The target is a DUF488 domain-containing protein from a candidate division WOR-3 bacterium, possibly just one domain of it: MLKLIYTLGTGTRGIDNFLKIIKNFHIETVVDVRRFPTSKIEDFKKERLLLRCLKEGIEYIHLGDELGGYRKGGYEKWTKSDAFKSGIDKVAKIANNKIVCIICAETLPWKCHRRFIGKKLLTMGYRVIHIIDEKHTWVPKNESSKQMAFK

The starting binder is a nanobody (VHH): QVQLVESGGGVVQPGRSLRLSCAASGSVSIGVLIGWYRQAPGKQRELVASIKVGNGRTNYADSVKGRFTISRDNSKNTMYLQMNSLKPEDTAVYYCYAKLLTEISPGFVRLSDYWGQGTQVTVSS

A model of the two together, with the target as the first chain:
Amino acid sequence: MLKLIYTLGTGTRGIDNFLKIIKNFHIETVVDVRRFPTSKIEDFKKERLLLRCLKEGIEYIHLGDELGGYRKGGYEKWTKSDAFKSGIDKVAKIANNKIVCIICAETLPWKCHRRFIGKKLLTMGYRVIHIIDEKHTWVPKNESSKQMAFK
Amino acid sequence: QVQLVESGGGVVQPGRSLRLSCAASGSVSIGVLIGWYRQAPGKQRELVASIKVGNGRTNYADSVKGRFTISRDNSKNTMYLQMNSLKPEDTAVYYCYAKLLTEISPGFVRLSDYWGQGTQVTVSS
């Protein structure tokens, strides 16, 4: 069965806008793939973000060790590692039961290591939906043209 | 453009059953949430049942739990509301609802709400 996985960058948005987006897409679990989950915005530091998600009934999971950026030799090489594969398997397992959103700092998915995470998930048969803002997403080709509205 | 068309409403006696259908047609869509709302005379439109498209998780209004079942047929792009043990308080116009991602240009999709025109259900002794 084909599953959906969302991605979202924290960017410069405030926490209220972030949570509005998460709830508008009916996301149940946030998977944080920042290697170093800190921010100039206090609410996006790991500990604060976890608490803010929990107050909204949204699970927070940090997979920075497996899926985080800033890798020696570049992230593309990292995607071949056992740690990356383990992180992908963890995301896939969560997505079997929960609507998942992968998050990192960069607003645009093509500027972020999450593009490689999304690419891997696509090869595994997932639909990957990159959220840009409250109303707009980017969806990789070949999946959007054949979707049935209720499927 | 996405269109939702409901059918299956009617007049039935208390304790009987009805099955509503909602067929979707139109351009490329990715489902986010689908469901049924209803509006009784003099009341606000209320959620009856929904499906999160991504994982199939259902949600029901307390007033219909155990009596109504939402489902979908992947082969027909259709969703259903099976309404058993109908009561007079179930009398309402029932609306098909979909929150969908629809394509506005190659690869770029917009999140929008879509509503059917409604179908009347009347439960009367």

The site spans the target's helix residues N24, F25 and N97, strand residues including L4, I129 and H136 to W138, and loops carrying H26, E28, I99 and Q147 to K151. Numbering runs sequentially along each chain, with no antibody scheme.

All structures and outcomes here are computed, and none is measured. Each round makes replacements in the parent, the best design so far, and is compared with it.

## Round 1: CDR1

Problem: What does V32I, a slightly larger branched side chain, do?

Solution: It ranks worse. Valine and isoleucine both rest against the target's F25, so the added carbon gains no new partner. The contacts leave the decline unexplained.

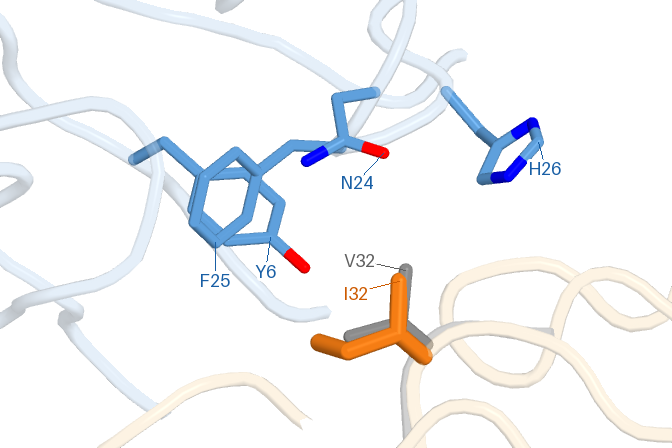
V32I near target Y6, N24, F25 and H26, with the old side chain gray, the new one orange and target residues blue. Throughout, dashed lines are the polar contacts of just the one model drawn; only those that persist from model to model count as bonds in the text.

## Round 2: CDR3

Problem: How does L101N, a switch from hydrophobic to polar, fare?

Solution: Computed binding goes down sharply. The parent's leucine sits against target F25 and I129, while the variant has no dependable pose. An amide is probably a poor match for those nonpolar surfaces.

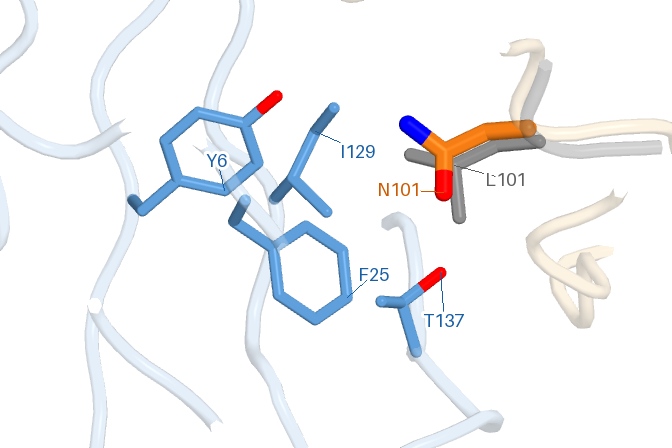
L101N with target Y6, F25, I129 and T137.

## Round 3: CDR2

Problem: What happens when R57E reverses a charge?

Solution: The variant ranks far worse. Despite lying near the target's positive K98, arginine forms a salt bridge with target E28 and a hydrogen bond to the N97 backbone. Glutamate loses these and puts a negative charge beside E28, so repulsion is a likely cause. Farther off, binder K99 loses a hydrogen bond to target N24, and binder L111 lets go of target K135.

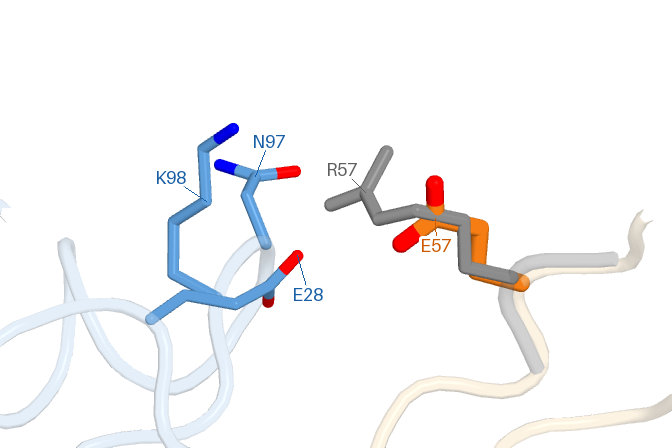
R57E with target E28, N97 and K98.

## Round 4: All three CDRs

Problem: Where does V28Y+R57H+L111K land?

Solution: It is a much poorer predicted binder, and its placement is uncertain. In the parent, binder V28 has no consistent partner, R57 pairs with target E28, and L111 leans on target F25 and K135. Histidine is shorter than arginine and mostly neutral, and lysine brings charge to a hydrophobic contact, but the blame cannot be divided.

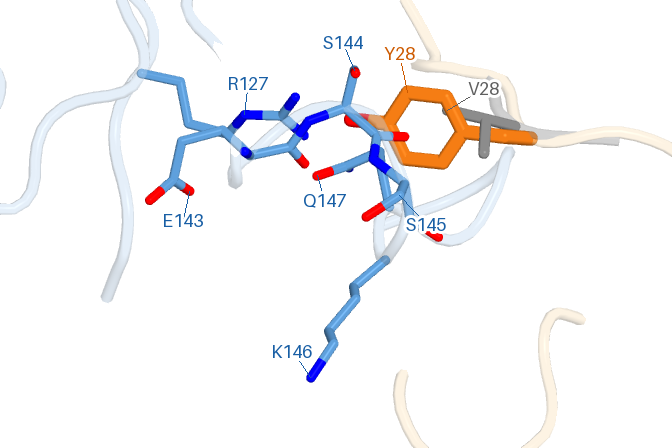
V28Y laid onto the parent's pose, with target R127 and E143 to Q147.

## Round 5: CDR2 and CDR3

Problem: What comes of N55T+F108Q+V109T, all polar replacements?

Solution: The set is predicted to be harmless, ranking about level with the parent, which stays. Binder T55 gives up asparagine's hydrogen bonds to target E28 and N97, and rests on N97, K98 and I99. Binder Q108 lies against target W138, as phenylalanine did. T109 keeps the backbone pairing with target T137 but loses valine's contact with V139.

Binder K52 also loses its packing on target H26, and K99 a hydrogen bond to N24. The three positions appear tolerant, though gains and losses could be cancelling.

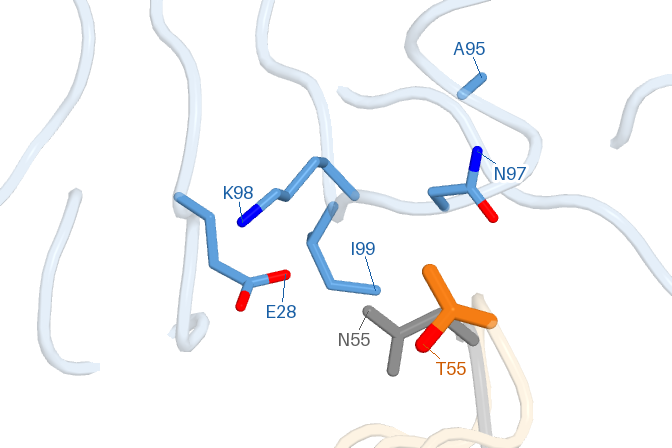
N55T with target E28, A95, N97, K98 and I99.

## Round 6: CDR1 and CDR3

Problem: How does the bulkier V32Y+A98T+L111F compare?

Solution: By the model, it is far less likely to bind. The parent's V32 and L111 both meet target F25, and its A98 just grazes target F150. Rings might crowd F25, but with no reliable pose and three replacements, that is a guess.

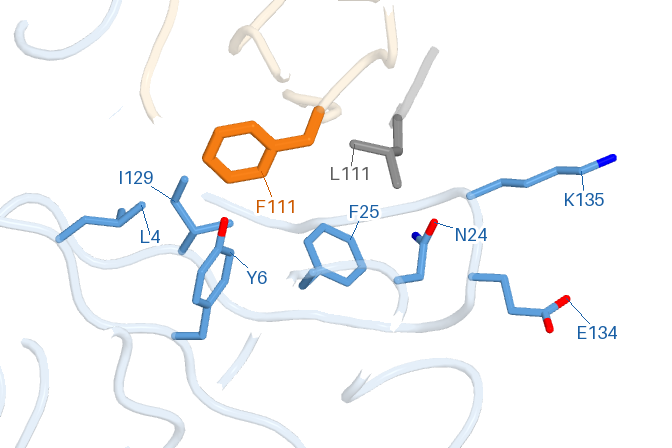
L111F with target L4, Y6, N24, F25, I129, E134 and K135.

## Round 7: All three CDRs

Problem: What is the effect of V28L+N55G+R110E?

Solution: Computed binding goes down. Binder L28 reaches target K146 and Q147, where valine had no steady partner. Glycine at 55 loses the hydrogen bonds to target E28 and N97 and the packing on I99. Binder E110 only brushes target K135 and H136, without arginine's hydrogen bond to H136.

Binder K52 and L111 gain packing on target E28 and N24 respectively, while K99 loses a hydrogen bond to N24. Since threonine at 55 kept some packing in a set that held level, removing this side chain may be part of the cost.

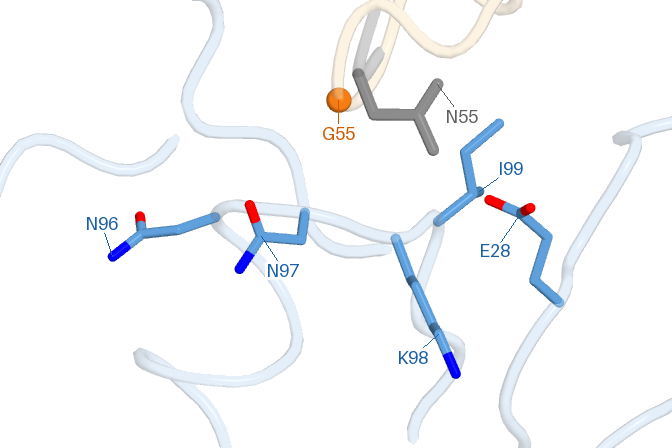
N55G with target E28 and N96 to I99.

## Round 8: CDR3

Problem: What does L111F do by itself?

Solution: It is predicted to be very harmful. Leucine nestles against target F25 and K135 while its backbone hydrogen-bonds to that of K135. With phenylalanine, the model cannot settle on a pose. Both are hydrophobic, so shape or size probably matters. This replacement alone could account for round 6.

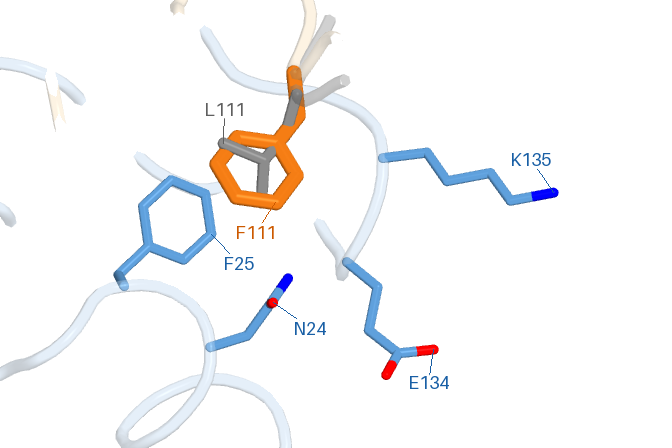
L111F with target N24, F25, E134 and K135.

## Round 9: CDR1 and CDR3

Problem: How does S29N+G107W+L111Q perform?

Solution: It ranks far worse, with no trustworthy pose. The parent's S29 skims target Q147 to A149, and its G107 pairs backbone to backbone with target V139. Tryptophan might disturb that pairing, and glutamine makes L111's contact with target F25 polar. None of these effects is isolated.

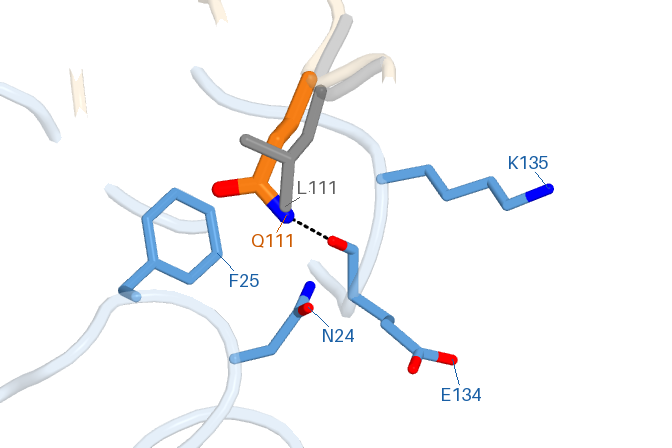
L111Q with target N24, F25, E134 and K135.

## Round 10: CDR1 and CDR3

Problem: What follows from S29N+I34P+L101Y?

Solution: Computed binding drops steeply, and the pose becomes uncertain. Binder S29 makes only light contact, but I34 presses on target F150 and L101 on target F25 and I129. Proline removes a backbone hydrogen-bond donor and could distort the nanobody, while tyrosine may be too bulky at 101. Either could contribute.

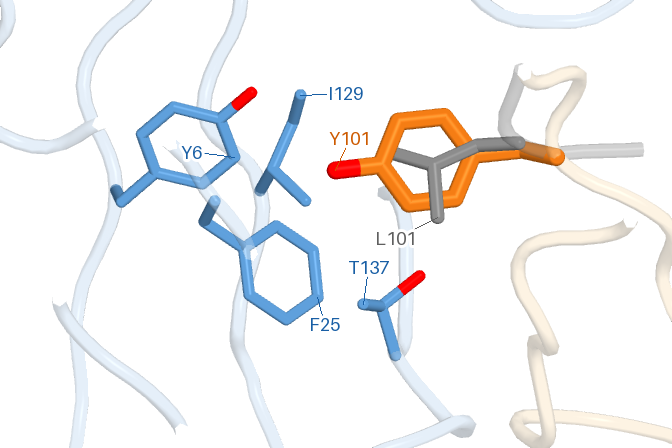
L101Y laid onto the parent's pose, with target Y6, F25, I129 and T137.

## Round 11: CDR3

Problem: How does L111Y, a ring with a hydroxyl, fare?

Solution: This is a far poorer predicted binder. No convincing pose replaces leucine's fit against target F25 and K135. Both rings tried here lose heavily on their own, and lysine and glutamine appear only in sets that lose heavily, suggesting a need for a compact, nonpolar side chain.

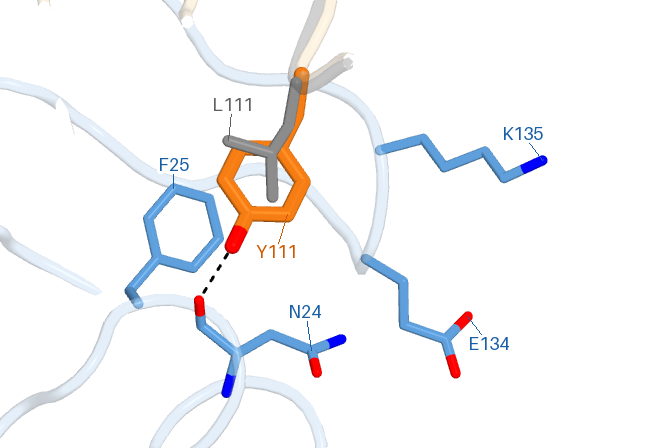
L111Y with target N24, F25, E134 and K135.

## Round 12: CDR3

Problem: What does the shorter, neutral R110N do?

Solution: It is predicted to be helpful, and the variant becomes the parent. Arginine's hydrogen bond to target H136 disappears, leaving asparagine in faint contact with K135 and H136. Binder R72 also loses its hydrogen bond to the target's F150 backbone. The contacts do not explain this gain.

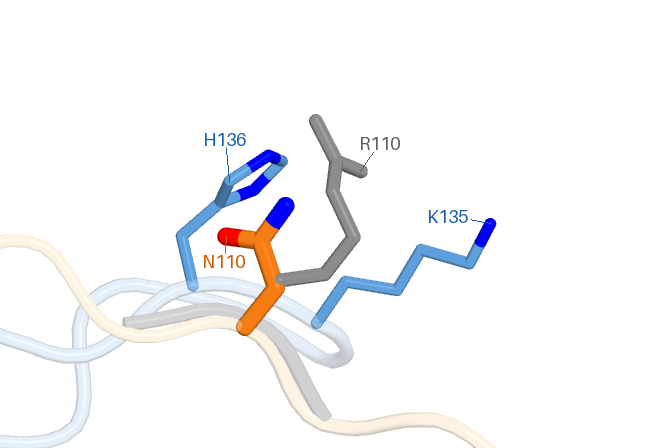
R110N with target K135 and H136.

## Round 13: All three CDRs

Problem: Where does L33S+K52H+L100V stand?

Solution: The model finds it much less likely to bind and cannot place it reliably. The parent's L33 covers target H26, and its K52 lies along H26, E28 and I99, forming a salt bridge with E28. Its L100 has no stable contact. Serine offers less packing surface and histidine little charge, so both are plausible culprits.

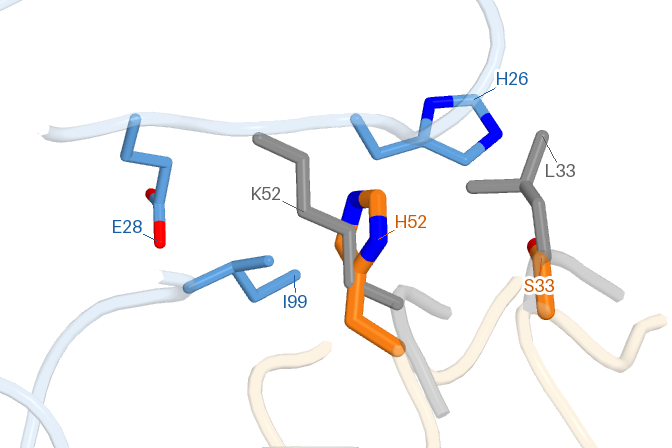
K52H and L33S with target H26, E28 and I99.

## Round 14: CDR2 and CDR3

Problem: What results from G54S+P106Y+F108K?

Solution: It ranks worse. Binder S54 rests on target L4, which glycine only grazed along with I99. Y106 trades proline's slight contact with target W138 for packing on K141, and K108 stays on W138 like phenylalanine. Binder R72 regains its bond to the target's F150 backbone, and N74 gains contact with target K151. These added contacts give no clear reason for the decline.

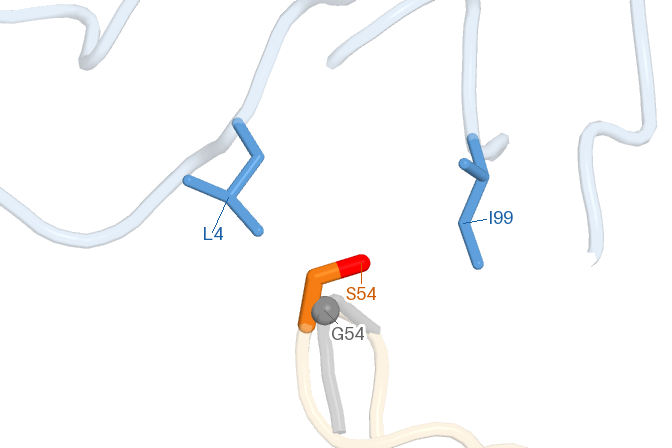
G54S with target L4 and I99.

## Round 15: All three CDRs

Problem: What does V28I+G54P+V109W bring?

Solution: Computed binding goes up, and all three replacements are kept. Binder I28 meets target Q147, where valine had no regular contact. P54 turns glycine's light touch into packing on target L4 and I99, and its backbone hydrogen-bonds to that of target L2. Proline's rigid, nonpolar ring may suit this hydrophobic patch. W109 preserves valine's backbone bonds to target T137 and its packing on V139.

Elsewhere, binder L4 gains contact with target F150, S29 bonds to the A149 backbone, and I30 picks up Q147. The credit belongs to the set as a whole.

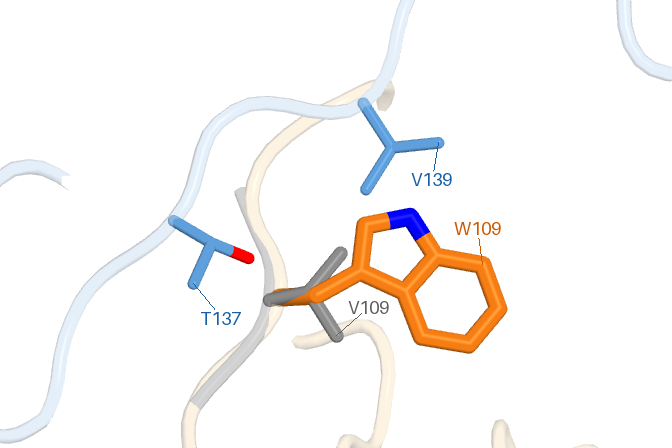
V109W with target T137 and V139.

## What this target wants

The best design is V28I+G54P+V109W+R110N. It ranks far better than the start and has a confidently predicted interface: QVQLVESGGGVVQPGRSLRLSCAASGSISIGVLIGWYRQAPGKQRELVASIKVPNGRTNYADSVKGRFTISRDNSKNTMYLQMNSLKPEDTAVYYCYAKLLTEISPGFWNLSDYWGQGTQVTVSS

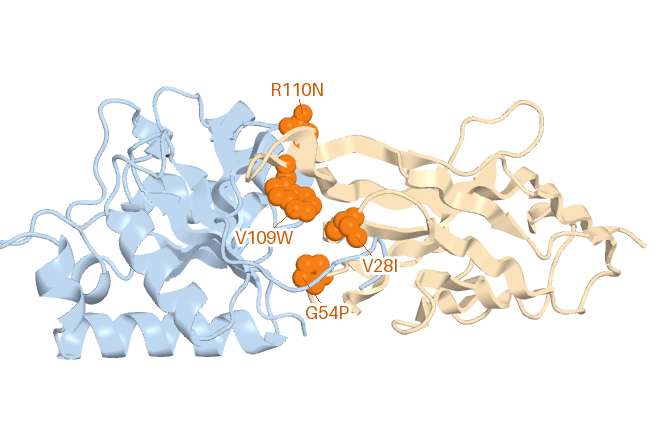
The final complex, with the target pale blue, the binder pale orange and side chains that differ from the start as orange spheres.

The predictions favor compact aliphatic side chains around target F25: valine at binder 32 and leucine at 101 and 111. They disfavor rings at 111, asparagine at 101 and even isoleucine at 32.

Target E28 favors long, positive partners at binder 52 and 57. Glutamate at 57 is the clearest thing to avoid, while the evidence for K52 comes from a combined change. Nearby, binder L33 and K99 engage target H26.

Along the target's K135 to V139, binder 107, 109 and 111 pair through their backbones. Side chains at 108 and 109 appear more adaptable, and asparagine is favored over arginine at 110. Proline at binder 54 and isoleucine at 28 are favored in combination with W109.

Target F150 is enclosed by binder L4, C22, A24, I34, N77 and M79, a largely nonpolar cradle that the best design retains, though none of its residues was tested alone.